The target is a DUF5069 domain-containing protein from an unclassified member of the Cyanobacteriota, possibly one domain of it: MSPTSPREGTETVAGIGWMARMIDKARLDAQGELAQFDLVYPCPMDRRLLEQLGIDGPAFQQVVLANETDEAIVAELQSRNLLPA

The starting binder is a nanobody (VHH) of 125 residues: QVQLVESGGGSVQAGGSLRLSCAASGQTLAYQPVGWFRQAPGKEREGVAALGGINRKTYYADSVKGRFTVSLDNAKNTVYLQMNSLKPEDTALYYCAASNDPFGSPLDPSEYDYWGQGTQVTVSA

Folding the sequences together gives this model.
Amino acid sequence: MSPTSPREGTETVAGIGWMARMIDKARLDAQGELAQFDLVYPCPMDRRLLEQLGIDGPAFQQVVLANETDEAIVAELQSRNLLPA
Amino acid sequence: QVQLVESGGGSVQAGGSLRLSCAASGQTLAYQPVGWFRQAPGKEREGVAALGGINRKTYYADSVKGRFTVSLDNAKNTVYLQMNSLKPEDTALYYCAASNDPFGSPLDPSEYDYWGQGTQVTVSA
Repeated sequence: MSPTSPREGTETVAGIGWMARMIDKARLDAQGELAQFDLVYPCPMDRRLLEQLGIDGPAFQQVVLANETDEAIVAELQSRNLLPA
Repeated sequence: QVQLVESGGGSVQAGGSLRLSCAASGQTLAYQPVGWFRQAPGKEREGVAALGGINRKTYYADSVKGRFTVSLDNAKNTVYLQMNSLKPEDTALYYCAASNDPFGSPLDPSEYDYWGQGTQVTVSA
């Protein structure tokens, strides 16, 4: 079974570019399946977005793994005051 | 998916003040870079003032620093440009813009995806 590659950096979650790609990368990385795409988590672009969010790579990954949908991930970030409600 | 509507433009004498509003619908501006841009006849569109997306840092063109203030009201999903000590050279069509790209240069109009129709500001000597 082959995993699907991460979404493109131009795809948005809640209007935030790169977020869709970073979510997918975090999930694939946790499964040991990201390196086959010649990608790393976090990469420099991920780190720039993580810095804006105020959360580090491992902590963001845990948010992603605990929430099955983009909407639930956004809601969790809002509950932590990392995104305005 | 963001729709932007500017208001508050008009005519004012030099030294005066105006406050521009940009109401957004379709998506919150709190997560996106948002900025004010202007274009005078025969000139290229230039960045005036902007807010970074999530981090909400403010950025200003040198020509307006100390005179203009950008702010965001999350509850109204509205960005404002307070313009004080207006000069004739501030005369332009003012645009509100927002971006999906969290990494772009905040005052670079090429980095912005969504634009309003603009509101005219005219400053007479």

Residues are numbered sequentially along each chain, without an antibody numbering scheme. The site combines target loops, around Thr12 to Trp18 and Leu83 to Pro84, with helical residues including Met45, Arg48, Leu49, Gln52, Leu53 and Gln78. All three of the binder's CDR loops reach it. Every structure and every effect on binding described here is computed, not measured. Each round tests one binder mutation against the baseline, the best design so far.

## Round 1: position 103

Valine in place of Phe103, in CDR3, is predicted to diminish binding sharply. The phenylalanine lies against target Trp18, Met45, Arg48 and Leu49, and its backbone hydrogen-bonds to Arg48. With valine, the model cannot place the binder reliably. The short side chain probably fails to span this largely hydrophobic patch.

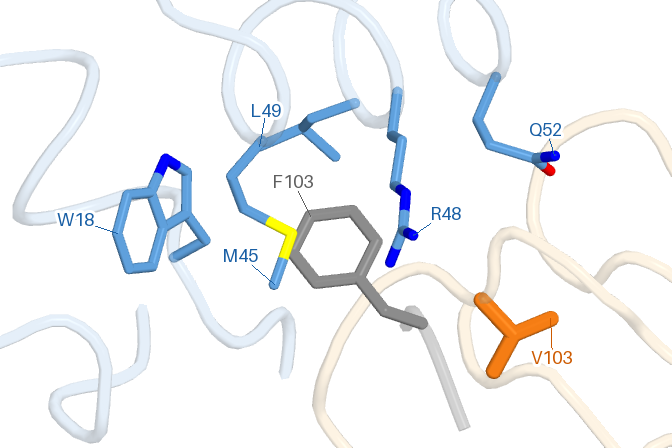
Valine in place of Phe103 near target Trp18, Met45, Arg48 and Leu49, with the old side chain gray, the new one orange and target residues blue. These views use one predicted model apiece and draw its polar contacts as dashes; the discussion ignores those that don't recur across predictions.

## Round 2: position 31

With glutamine in place of Tyr31, in CDR1, the design ranks far lower. Tyrosine touches target Ala14, Ile16, Leu83 and Pro84 while hydrogen-bonding to Gln78 and the Pro84 backbone. The variant has no dependable bound arrangement. Glutamine can form hydrogen bonds, but presumably cannot replace the ring's broad nonpolar face.

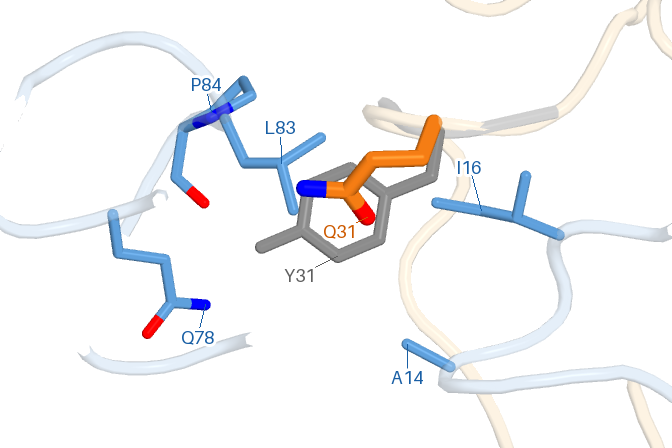
Glutamine in place of Tyr31, overlaid on the baseline pose, with target Ala14, Ile16, Gln78, Leu83 and Pro84.

## Round 3: position 54

Phenylalanine in place of Ile54, in CDR2, has a strongly negative predicted effect. The ring keeps isoleucine's contacts with target Ile16, Gln52, Leu53 and Leu83 and adds Leu49, but binder Gln32 no longer rests against target Gly15. The extra bulk may disturb the neighboring fit.

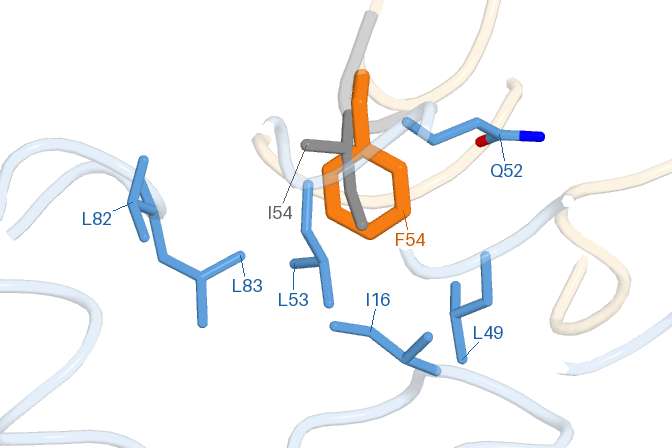
Phenylalanine in place of Ile54, with target Ile16, Leu49, Gln52, Leu53 and Leu83.

## Round 4: position 100

Leucine in place of Asn100, in CDR3, makes the design much less likely to bind, by the model. Both residues touch target Thr12 and share a backbone-to-backbone hydrogen bond with Gly17. Binder Gln32 loses its packing against target Gly15, but that hardly explains so large a drop.

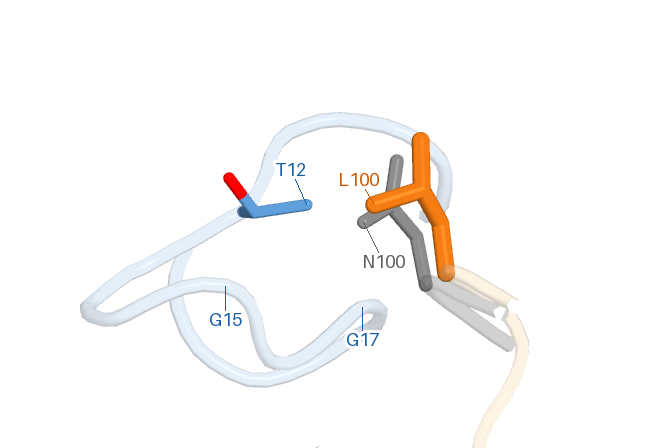
Leucine in place of Asn100, with target Thr12, Gly15 and Gly17.

## Round 5: position 103

Leucine in place of Phe103 is predicted to impair binding severely. It retains target Met45 and Arg48, including the hydrogen bond, but loses Trp18 and Leu49. Hydrophobicity alone seems insufficient without the ring's reach.

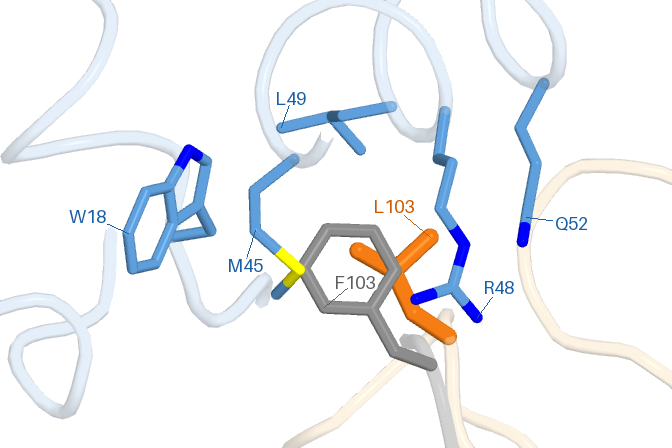
Leucine in place of Phe103, with target Trp18, Met45, Arg48 and Leu49.

## Round 6: position 102

Phenylalanine in place of Pro102, in CDR3, ranks far lower. Proline sits against target Gly17 and Leu49, and its backbone hydrogen-bonds to Gln52. The variant yields no trustworthy complex. Proline's compact ring restricts the backbone, so it may both fit this spot and shape the loop.

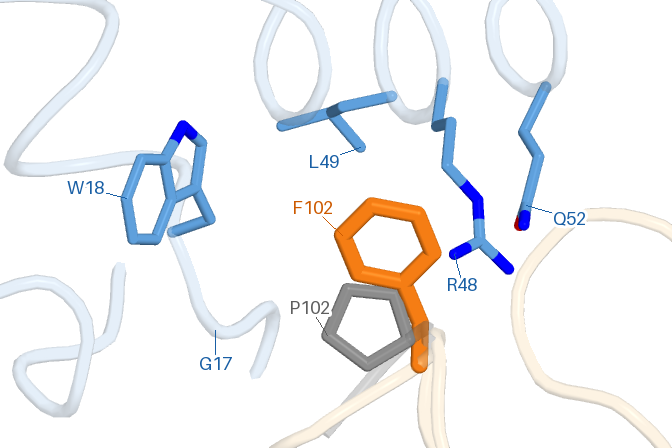
Phenylalanine in place of Pro102, with target Gly17, Trp18, Leu49 and Gln52.

## Round 7: position 54

For lysine in place of Ile54, the predicted effect is strongly negative. The model finds no convincing placement for the binder. Isoleucine nestles among target Ile16, Leu53 and Leu83, where burying a charge would probably be costly.

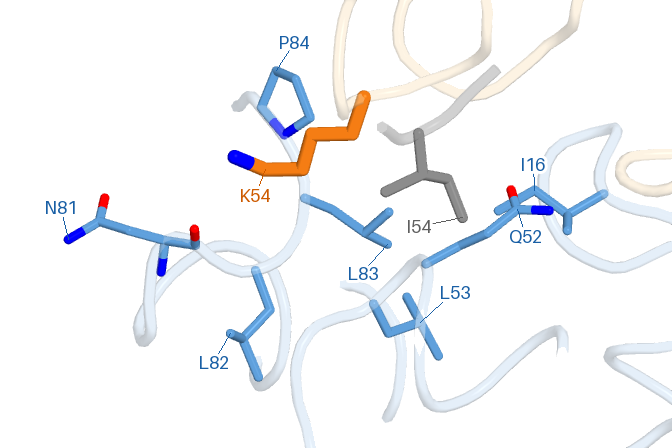
Lysine in place of Ile54, overlaid on the baseline pose, with target Ile16, Gln52, Leu53 and Leu83.

## Round 8: position 103

Tyrosine in place of Phe103 is predicted to diminish binding greatly. Although it adds only a hydroxyl, the binder's position becomes uncertain. The patch formed by target Trp18, Met45, Arg48 and Leu49 may offer that group neither room nor a suitable partner.

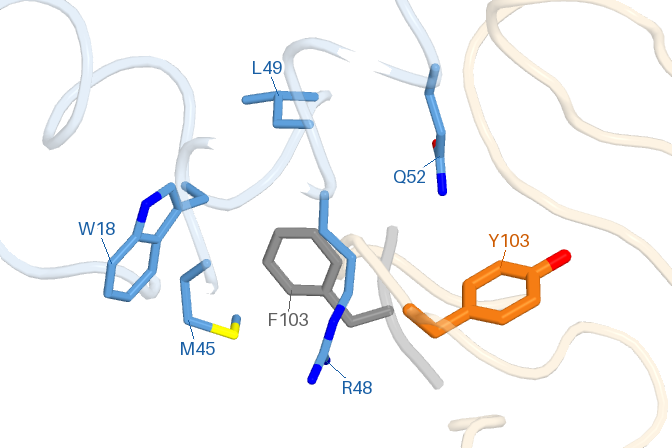
Tyrosine in place of Phe103, with target Trp18, Met45, Arg48 and Leu49.

## Round 9: position 102

With serine in place of Pro102, the design is far less likely to bind, by the model. No reliable complex emerges, so smallness is evidently not enough. Serine lacks both proline's rigidity and the nonpolar surface it presents to target Gly17 and Leu49.

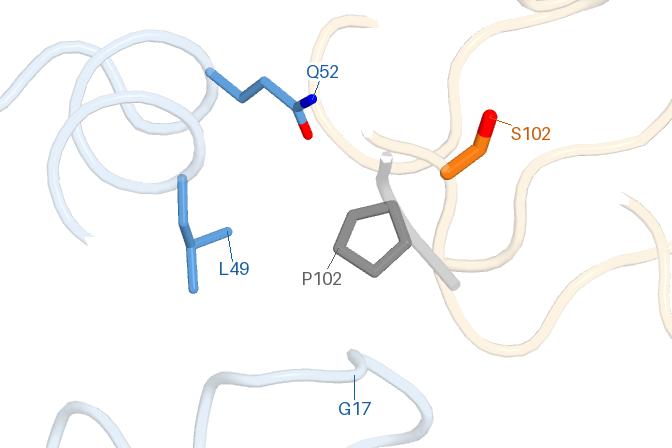
Serine in place of Pro102, with target Gly17, Leu49 and Gln52.

## Round 10: position 103

Tryptophan in place of Phe103 ranks much lower. It still meets target Trp18, Met45, Arg48 and Leu49, but the backbone hydrogen bond to Arg48 disappears. The larger ring may fit only by displacing the loop's backbone.

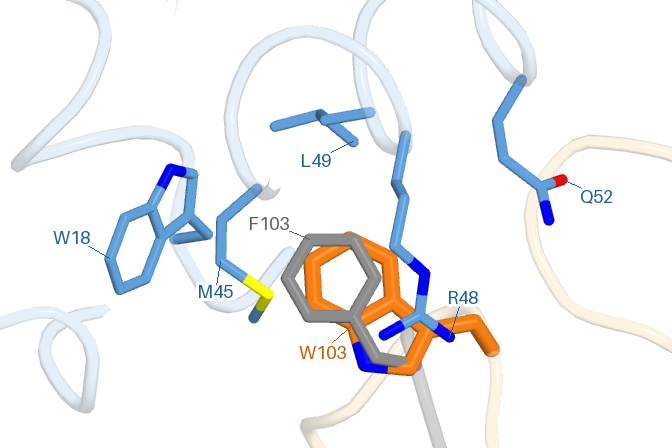
Tryptophan in place of Phe103, with target Trp18, Met45, Arg48 and Leu49.

## Round 11: position 103

Isoleucine in place of Phe103 is predicted to impair binding heavily. It only grazes target Arg48 and Gln52, while binder Pro102 takes up contacts with target Trp18, Met45 and Arg48. Binder Gln32 loses its hold on target Gly15, and binder Asn100 leaves target Thr12. The interface appears to shift when the ring is missing.

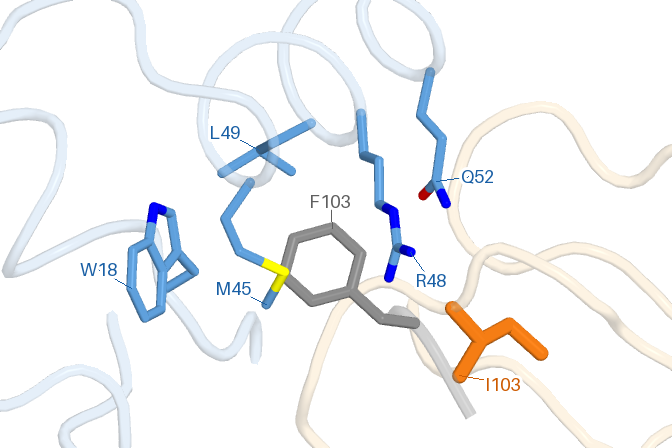
Isoleucine in place of Phe103, with target Trp18, Met45, Arg48, Leu49 and Gln52.

## Round 12: position 54

Leucine in place of Ile54 is predicted to boost binding. It keeps target Ile16, Gln52, Leu53 and Leu83, and its backbone gains a hydrogen bond to Gln52. With the same size and hydrophobicity but a branch farther from the backbone, leucine may settle in more comfortably. The mutation joins the baseline.

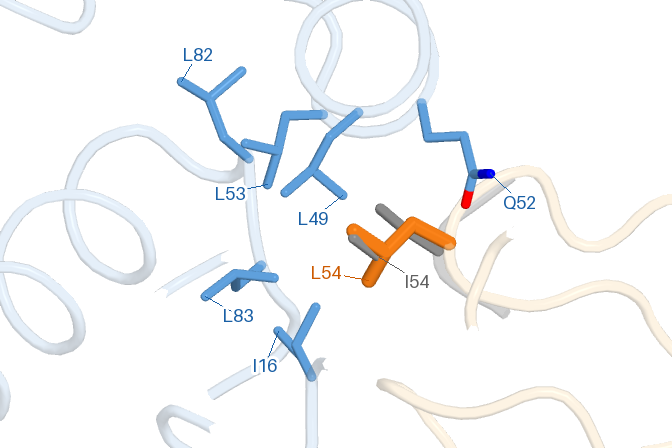
Leucine in place of Ile54, with target Ile16, Gln52, Leu53 and Leu83.

## Round 13: position 102

Leucine in place of Pro102 has a large negative predicted effect. It touches only target Gln52, giving up Gly17, Leu49 and the hydrogen bond. Binder Leu54 also loses target Ile16, and binder Phe103 loses target Trp18, which suggests that proline helps position other residues.

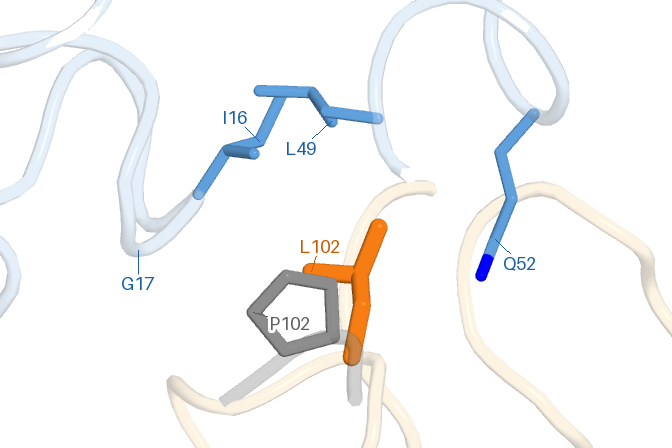
Leucine in place of Pro102, with target Ile16, Gly17, Leu49 and Gln52.

## Round 14: position 55

Serine in place of Asn55, in CDR2, ranks about level with the baseline. Asparagine merely brushes target Gln52, and serine makes no lasting contact. Binder Gln27 gains a hydrogen bond to the target's Gly15 backbone, without apparent benefit. Position 55 looks peripheral, and the baseline keeps asparagine.

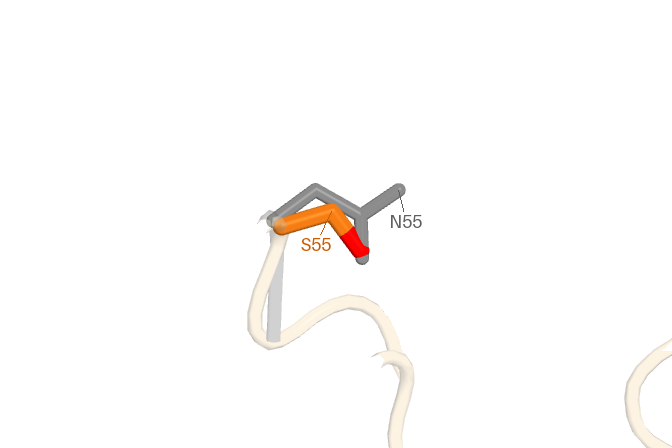
Serine in place of Asn55, with no target residue near enough to be drawn.

## Round 15: position 102

Isoleucine in place of Pro102 leaves the design much less likely to bind, by the model. It keeps target Leu49 and the hydrogen bond to Gln52, and now also leans on Gln52. However, it loses Gly17, and binder Leu54 parts from target Ile16. A nonpolar side chain apparently cannot stand in for proline's shape.

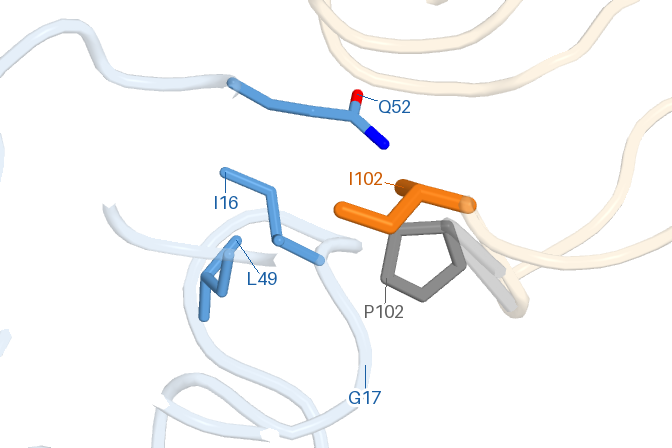
Isoleucine in place of Pro102, with target Ile16, Gly17, Leu49 and Gln52.

## Round 16: position 32

Leucine in place of Gln32, in CDR1, is predicted to impair binding. It still touches target Gly15, but cannot make glutamine's hydrogen bond to that backbone. Binder Asn100 picks up such a bond, while binder Leu54 loses target Leu83. The exposed backbone probably suits a polar partner at position 32.

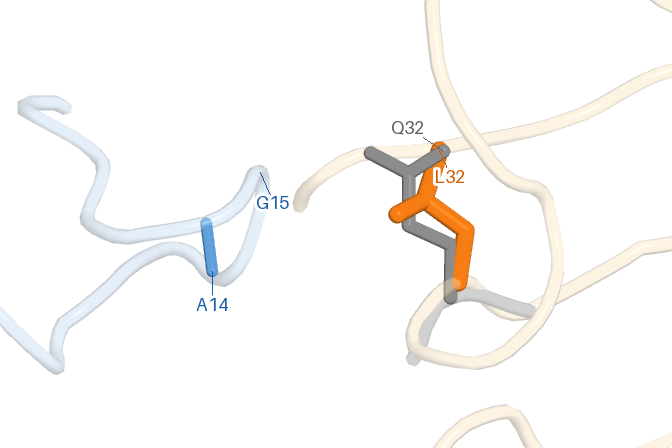
Leucine in place of Gln32, with target Ala14 and Gly15.

## Round 17: position 31

With leucine in place of Tyr31, the design ranks far lower. The model cannot settle on a bound arrangement. Leucine is nonpolar but shorter, with no hydroxyl for target Gln78 or the Pro84 backbone. Together with the glutamine result, this suggests the position needs both ring and polar tip.

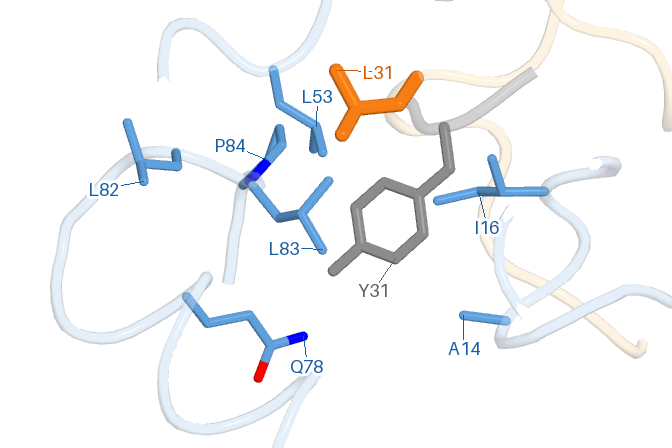
Leucine in place of Tyr31, overlaid on the baseline pose, with target Ala14, Ile16, Gln78, Leu83 and Pro84.

## Round 18: position 28

Arginine in place of Thr28, in CDR1, is predicted to improve binding. Threonine has no persistent target contact, whereas arginine hydrogen-bonds to the backbone of target Ala85. Its length and hydrogen-bond donors probably let it reach this last residue of the target sequence. The baseline now carries both Arg28 and Leu54.

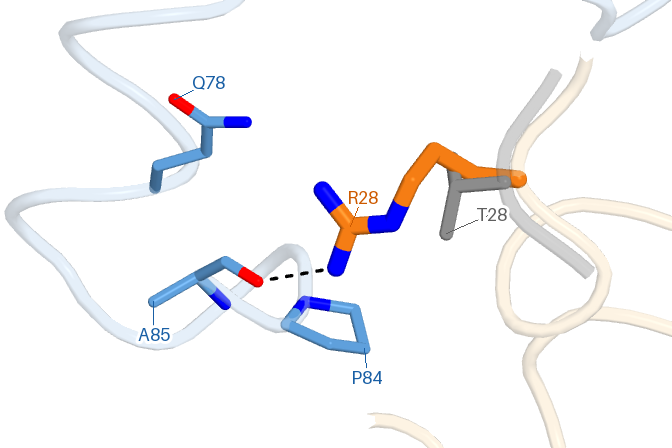
Arginine in place of Thr28, with target Gln78, Pro84 and Ala85.

## Round 19: position 100

Leucine in place of Asn100, now on the updated baseline, is predicted to diminish binding, though less steeply than in round 4. It keeps target Thr12 and the backbone bond with Gly17, and adds contact with Gly15. These contacts do not explain the decline, and asparagine stays.

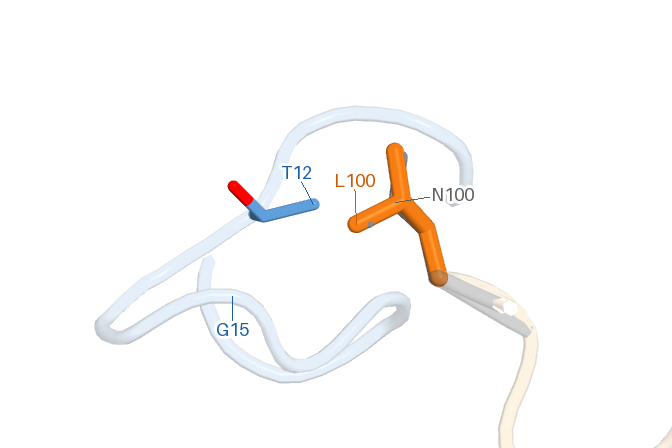
Leucine in place of Asn100, with target Thr12 and Gly15.

## The resulting design

The best design has leucine in place of Ile54 and arginine in place of Thr28: QVQLVESGGGSVQAGGSLRLSCAASGQRLAYQPVGWFRQAPGKEREGVAALGGLNRKTYYADSVKGRFTVSLDNAKNTVYLQMNSLKPEDTALYYCAASNDPFGSPLDPSEYDYWGQGTQVTVSA

It ranks far higher than the start, with a confidently predicted interface. Here binder Leu54 touches target Gln52, Leu53 and Leu83, but its Ile16 contact and its hydrogen bond to Gln52 are no longer seen, so that bond is an uncertain explanation for its gain. Binder Ala30 and Arg56 both meet target Pro84.

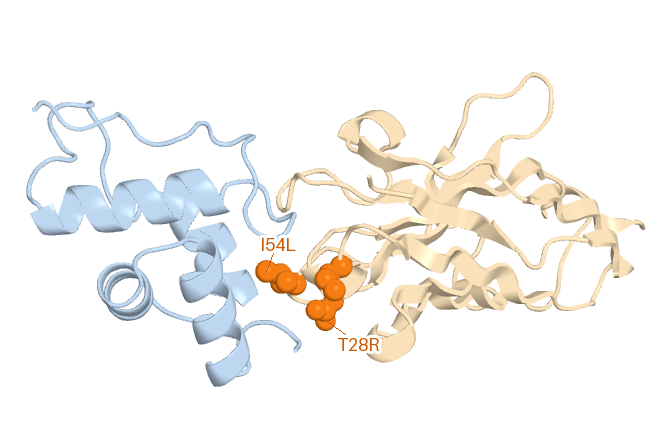
The whole final complex, with the target pale blue, the binder pale orange and the side chains that differ from the start as orange spheres.

## What this target wants

The predictions favor an interface carried by binder positions 31, 54, 102 and 103. Position 103 wants phenylalanine against target Trp18, Met45, Arg48 and Leu49, and position 102 wants proline against Gly17 and Leu49. Position 31 wants tyrosine, combining nonpolar contact with hydrogen bonds to target Gln78 and Pro84. Position 54 wants a medium aliphatic side chain, preferably leucine, beside target Leu53 and Leu83.

Around this core, the model prefers polar binder residues: Gln32 and Asn100 along the target's Thr12 to Gly17 loop, and Arg28 reaching target Ala85. Position 55 accepts asparagine or serine.

The predictions argue against aliphatic residues or larger rings at 103, replacing Pro102 or Tyr31, an aromatic ring or positive charge at 54, and leucine at 32 or 100. Extra contacts alone do not ensure better predicted binding on this surface.